# A minibinder against a Flavobacteriales DUF4369 protein

## The starting interface

The target is a DUF4369 domain-containing protein from a Flavobacteriales bacterium, possibly a single domain of it.

Target sequence: MTELFPTVRTLVLMGAFLLSLTGLAQTDSVATTTCHQADGRTYRGRVTHNGIMEGNTELSFRDGACHLRVGRGWGFSPGQYACEQESGGMRVTSRLESRSQGHLNVDVLLLDGTVDGHFDWEKPGQHALRFDLSGRIQEDPTVP

Starting 77-residue binder: KPYFLDFTAEERKEFKKKLKRVYKKRKEEFERIKREDPGSPEGKAALEQLQLDLESVPIFMKIVEEQDREDEEAARQ

The binder's N-terminal loop forms backbone hydrogen bonds with target Asn56, Gly71 and Arg72. Its first helix lies beside target Asn50 through Glu54, while its second reaches across to Trp121, Leu129 and Phe131. All structures and outcomes here are a model's predictions, and none is a laboratory measurement. Each mutant is built from and compared with the current lead, initially this design.

## The helical face

The first mutant combines R26A and I59S. Binder Arg26 hydrogen-bonds to the backbone of target Asn50, and binder Ile59 rests against target Trp121 and Leu129. The modelled interface deteriorates. Ala26 has no lasting partner, while Ser59 keeps Trp121 and trades Leu129 for a hydrogen bond to target Gln126. Losing either the polar anchor or the nonpolar cover could be responsible.

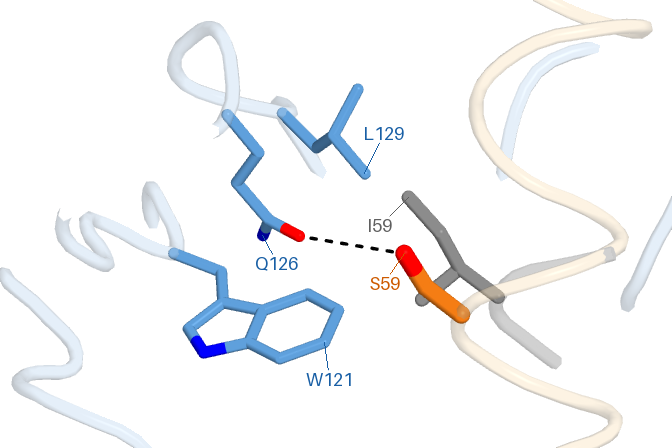
I59S beside target Trp121, Gln126 and Leu129, with the old side chain gray, the new one orange and target residues blue. The close-ups each come from a single predicted structure, whose polar contacts are dashed; the text counts only contacts that most of the models share.

K34M replaces a lysine in helix 1 that has no persistent contact with the target. The modelled interface is essentially unchanged, and the edit is dropped. Methionine finds no partner either, so the position probably lies outside the binding face.

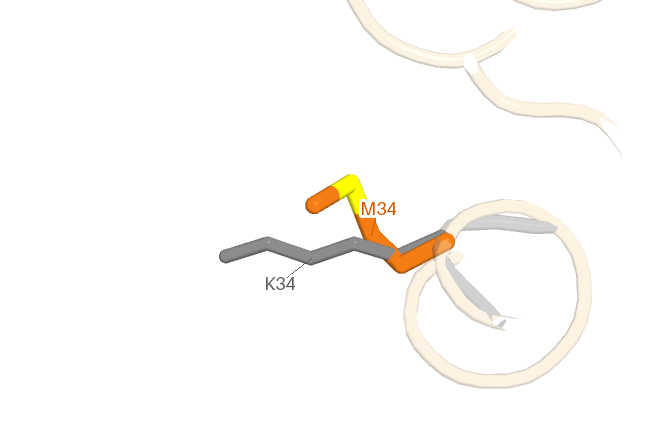
K34M, with the old binder overlaid on the new pose and no target residue near enough to draw.

V57W puts tryptophan in helix 2, where binder Val57 grazes target Ile52. The modelled interface deteriorates sharply. The mutant cannot be placed reliably on the target, which suggests that the space beside Ile52 is too tight for a bulky ring.

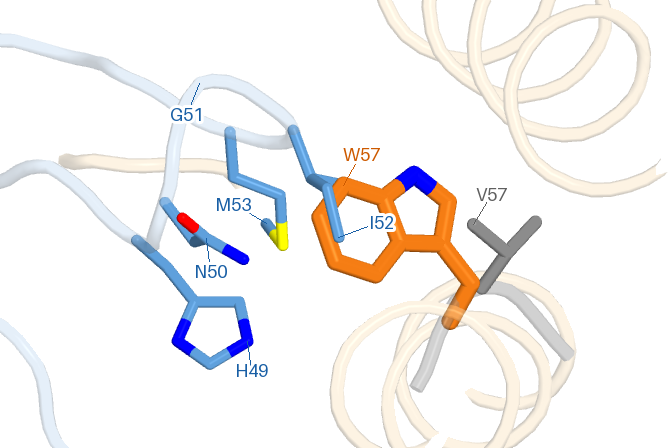
V57W overlaid on the earlier design's pose, beside target His49 through Met53.

D53H changes a binder aspartate that hydrogen-bonds to target Asn50 and leans on target Ile52. Here the modelled interface deteriorates. Histidine preserves both interactions and lies more closely against Asn50, but binder Phe4 loses target Val70. The local contacts do not explain the decline, though aspartate's size or charge may fit better.

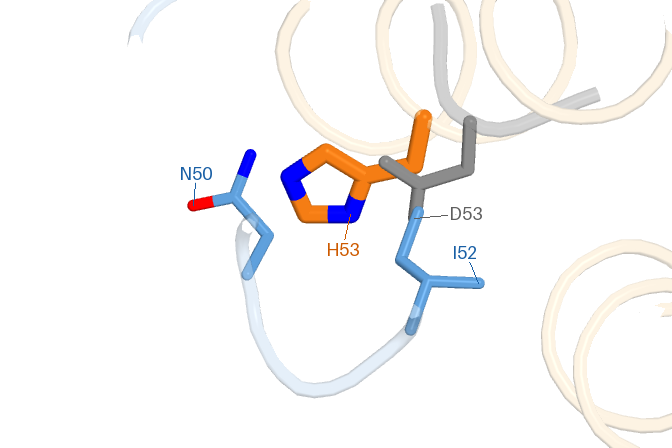
D53H with target Asn50 and Ile52.

Next come F7N and V57M. Binder Phe7 only brushes target Arg72, as binder Val57 does target Ile52. With this pair, the modelled interface deteriorates. Asn7 makes no sustained contact, and although Met57 settles against Ile52, binder Arg26 loses its bond to target Asn50. A larger residue at 57 may push the helices out of place, but the loss of Phe7 could also matter.

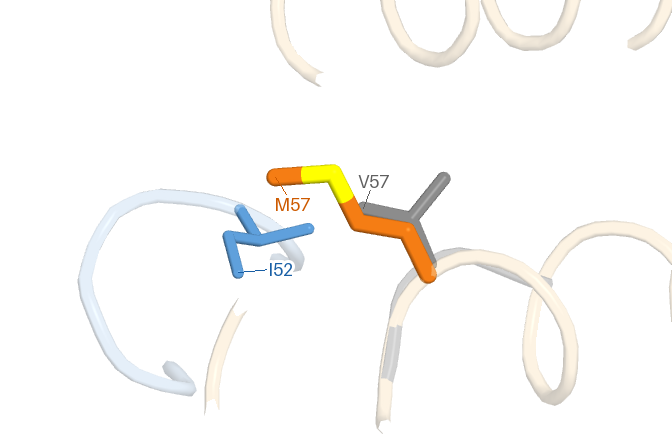
V57M next to target Ile52.

## The N-terminal loop and helix 2

L5I is paired with D53N. Binder Leu5 touches target Met53 and Trp74 and makes a backbone hydrogen bond with Arg72, while binder Asp53 engages target Asn50 and Ile52. The modelled interface deteriorates substantially. Ile5 keeps its nonpolar neighbours and adds target Gly71, but loses the backbone bond. Target Asn50 loses its bonds to both binder positions 53 and 26. Branching near the backbone may distort the loop, although either edit could be at fault.

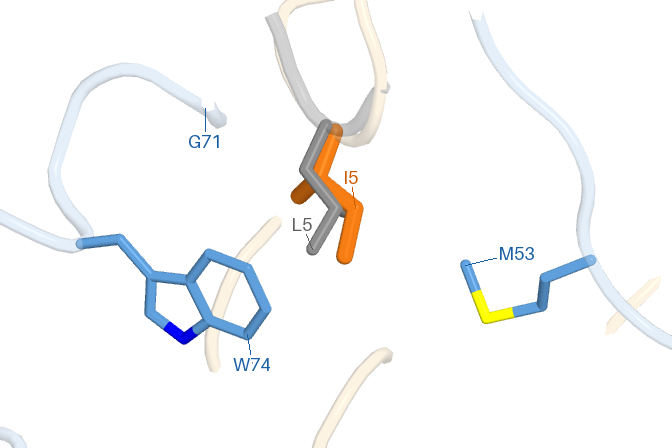
L5I among target Met53, Gly71 and Trp74.

I63A shortens a binder side chain that lies against target Trp121. The modelled interface holds about level, so Ile63 stays. Alanine touches target Trp74 instead. Binder Asp6 gains a salt bridge with target Arg72, while binder Tyr3 loses its hydrogen bond to target Arg44. Bulk at position 63 appears dispensable.

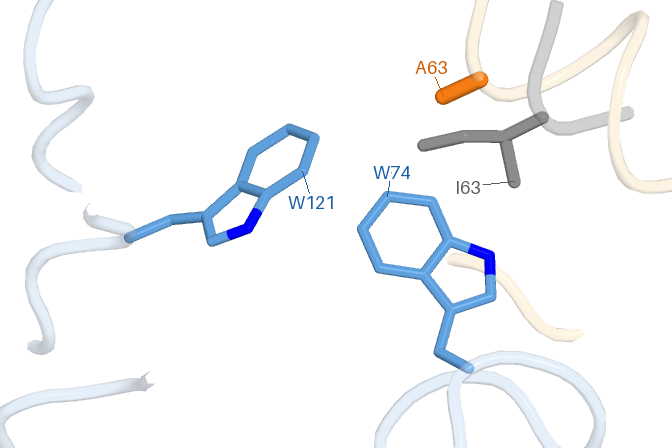
I63A with target Trp74 and Trp121.

The next mutant carries P2D and V64L. Binder Pro2 pairs through its backbone with target Asn56, and binder Val64 has no regular partner. The modelled interface improves, and this mutant becomes the current lead. Asp2 retains the backbone pairing, adds a hydrogen bond to Asn56 and forms a salt bridge with target Arg46. Binder Glu70 also gains a bridge to target Arg72, while Leu64 stays out of contact. An acid near Arg46 is a plausible explanation, though the edits are not tested separately.

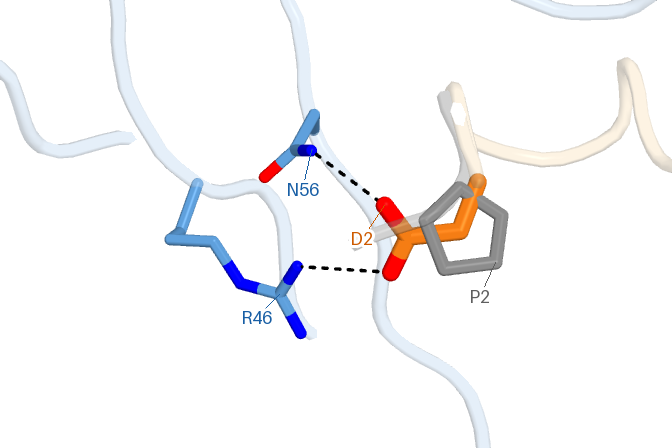
P2D beside target Arg46 and Asn56.

F4P and D6A both alter the loop. Binder Phe4 nestles among target Val47, Met53, Glu54, Gly55, Val70 and Phe131, with backbone bonds to Asn56 and Gly71. Binder Asp6 lies against target Arg72. The modelled interface deteriorates severely. Pro4 merely skims target Arg69, Ala6 skims Gly73, and binder Leu5 loses its backbone bond. Proline lacks both the aromatic ring and a backbone NH, so it probably undermines packing and pairing together, though D6A may contribute.

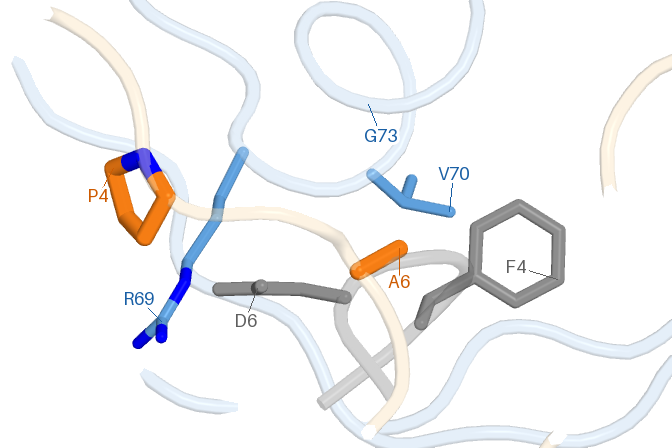
F4P and D6A near target Arg69, Val70 and Gly73, with the old binder overlaid on the new pose.

L5N and D53S introduce small polar residues. In the current lead, binder Leu5 touches target Trp74 and pairs with the Arg72 backbone, and binder Asp53 meets target Asn50 and Ile52. A large deterioration of the modelled interface follows, leaving no trustworthy placement. Asparagine may be a poor neighbour for the tryptophan ring, and serine may be too short to replace aspartate, but their effects cannot be separated.

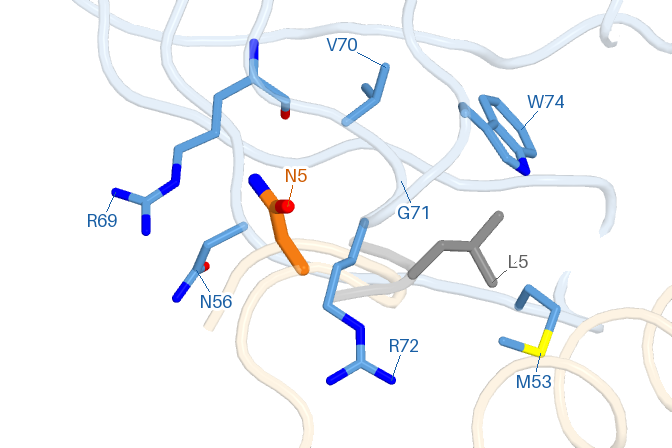
L5N overlaid on the earlier design's pose, near target Met53, Asn56, Arg69 through Arg72, and Trp74.

F4L and I59L place leucine at two nonpolar sites. Binder Phe4 fills the pocket around target Val47, Met53, Val70 and Phe131, and binder Ile59 contacts target Trp121, Gln126 and Leu129. The modelled interface deteriorates markedly. Leu4 keeps Val47, Met53 and Phe131 but loses Glu54, Gly55, Val70 and the backbone bond to Gly71. Leu59 loses Trp121, and binder Gln67 and Glu70 give up their polar links to target Arg72. Shape seems to matter as well as hydrophobicity at one or both sites.

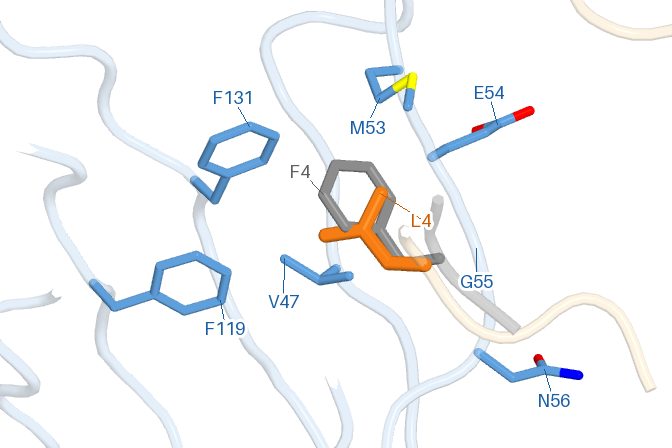
F4L with target Val47, Met53 through Asn56, Phe119 and Phe131.

L5T comes with E55D. Binder Leu5 sits against target Trp74 and bonds to the Arg72 backbone, while binder Glu55 hydrogen-bonds to target His127. The modelled interface deteriorates greatly, and no dependable arrangement emerges. Threonine, like isoleucine and asparagine, may fail to reproduce leucine's fit. The shorter acid at 55 could also fall short of His127.

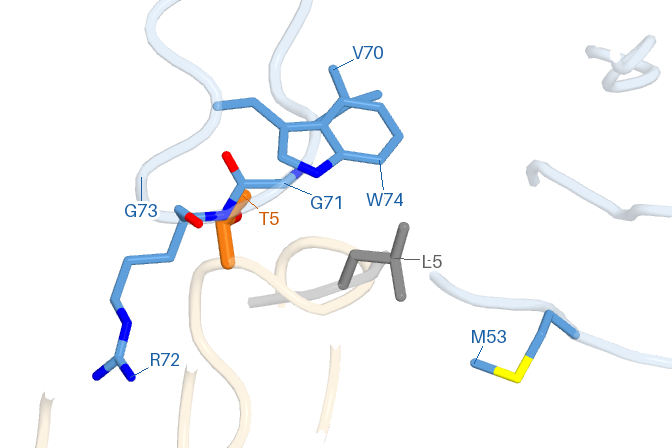
L5T overlaid on the earlier design's pose, near target Met53 and Val70 through Trp74.

## The helices near target Glu54 and His127

E55D appears again, now with F15K. Binder Phe15 rests on target Met53, and binder Glu55 has its hydrogen bond to target His127. The modelled interface improves, and both edits enter the current lead. Lys15 still lies along Met53 and adds a hydrogen bond to the backbone of target Glu54, despite approaching the like-charged Arg46. Binder Lys18 gains a salt bridge with Glu54 and a bond to the target Gly51 backbone. Asp55 only grazes His127.

Lysine may suit this border because its carbon chain covers methionine while its amine reaches polar groups, though neither edit is isolated. Since Asp55 is tolerated here, L5T is the likelier cause of the previous decline.

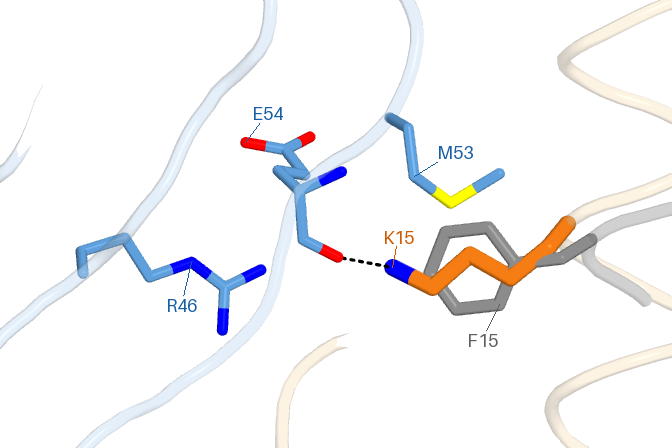
F15K beside target Arg46, Met53 and Glu54.

P58K replaces a proline within helix 2 that has no consistent target contact. The modelled interface improves, making this mutant the current lead. Lys58 does not engage the target either. However, binder Lys15 gains a salt bridge with target Glu54 and binder Leu52 meets target His127, while some other contacts lapse, including that of binder Ile59 with target Leu129. Proline interrupts helical hydrogen bonding, so removing it may let the helix seat better.

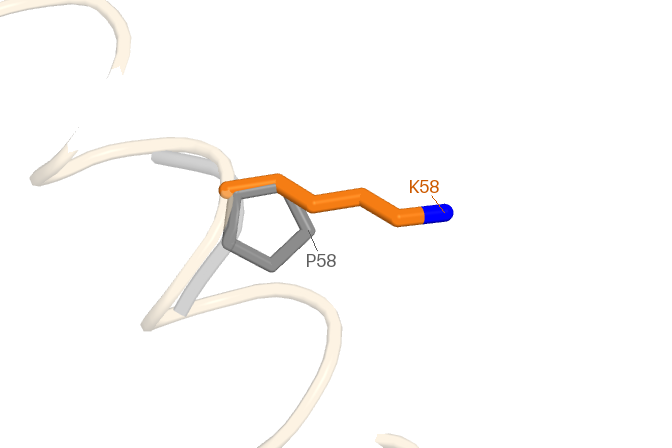
P58K, with no target residue close enough to be shown.

## The loop's flanks and the nonpolar centre

D2N and D6I remove the loop's acids. Binder Asp2 forms a salt bridge with target Arg46 and pairs with the Asn56 backbone, while binder Asp6 bridges to target Arg69 and touches Arg72. The modelled interface stays much the same, and neither edit is kept. Both bridges disappear, but Asn2 still bonds to Asn56, and Ile6 lies against target Val70, Gly71, Arg72 and Trp74. Binder Phe4 shifts from target Met53 toward Trp74. New nonpolar contact may offset the lost charge pairs.

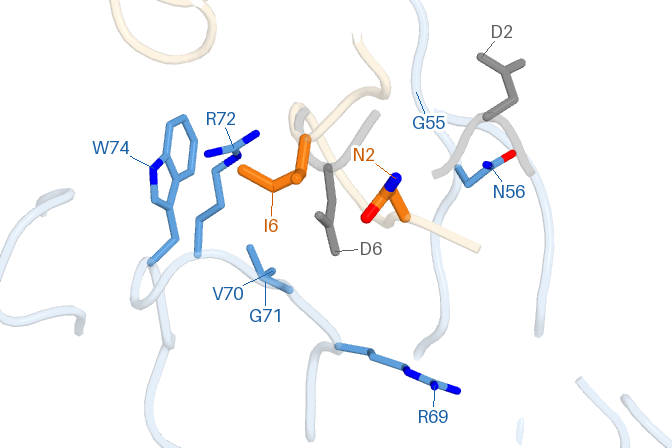
D6I and D2N with target Gly55, Asn56, Arg69 through Arg72, and Trp74.

Y3N is combined with K15E. Binder Tyr3 lies across target Asn56 and Arg69, while binder Lys15 touches target Met53 and bonds to Glu54 near Arg46. The modelled interface deteriorates. Asn3 and Glu15 retain only glancing contacts, and binder Lys18 loses its bond to target Gly51. Repulsion from Glu54 may outweigh any attraction to Arg46, though losing the tyrosine ring could also account for the result.

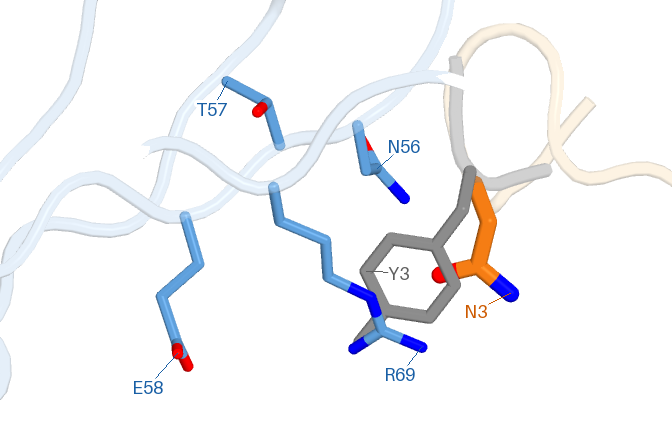
Y3N near target Asn56, Thr57, Glu58 and Arg69.

R26M and F60V change both helices. Binder Arg26 bonds to the backbone of target Asn50, and binder Phe60 spans target His49, Ile52, Met53, Leu129 and Phe131. The modelled interface deteriorates steeply. Met26 just brushes Ile52, Val60 reaches only Met53, and binder Lys15 loses its salt bridge with target Glu54. Valine probably leaves the nonpolar centre underfilled, and methionine cannot supply arginine's hydrogen bond. Either loss may contribute.

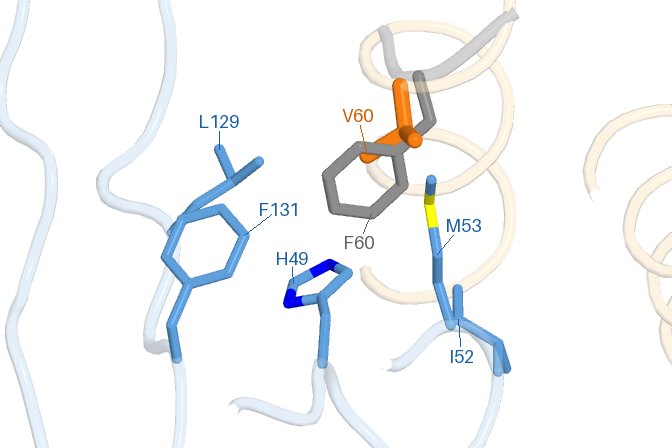
F60V with target His49, Ile52, Met53, Leu129 and Phe131.

## The assembled complex

The best design overall is the P58K mutant, which also carries P2D, V64L, F15K and E55D. Its modelled interface is greatly improved over the start and is predicted with confidence.

Final sequence: KDYFLDFTAEERKEKKKKLKRVYKKRKEEFERIKREDPGSPEGKAALEQLQLDLDSVKIFMKILEEQDREDEEAARQ

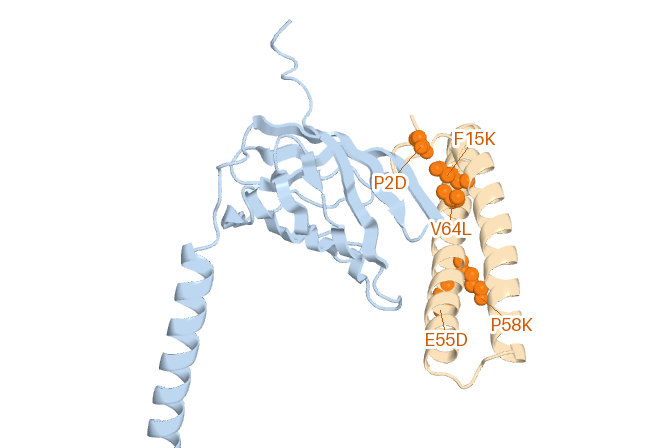
The whole final complex, with the target pale blue, the binder pale orange and side chains that differ from the start as orange spheres.

## What this target wants

The predictions favor an extended binder loop whose backbone pairs with target Asn56, Gly71 and Arg72. They favor phenylalanine at binder positions 4 and 60 around target Met53 and Phe131, leucine at 5 beside Trp74, and isoleucine at 59 beside Trp121. Mutants replacing these residues all fare worse, although each carries a second edit.

At the rim, the favored pattern is binder Arg26 and Asp53 bonding to target Asn50, lysines at 15 and 18 facing target Glu54, and tyrosine at 3. Binder acids at 2 and 6 suit target Arg46 and Arg69, though they can be traded for a neutral pair that adds nonpolar contact. Binder positions 34 and 63 tolerate the substitutions tried.

The predictions favor keeping binder position 57 small and having lysine rather than proline at 58. They argue against shrinking the central aromatics, placing proline at 4, putting polar or β-branched residues at 5, or pointing an acid from position 15 toward target Glu54.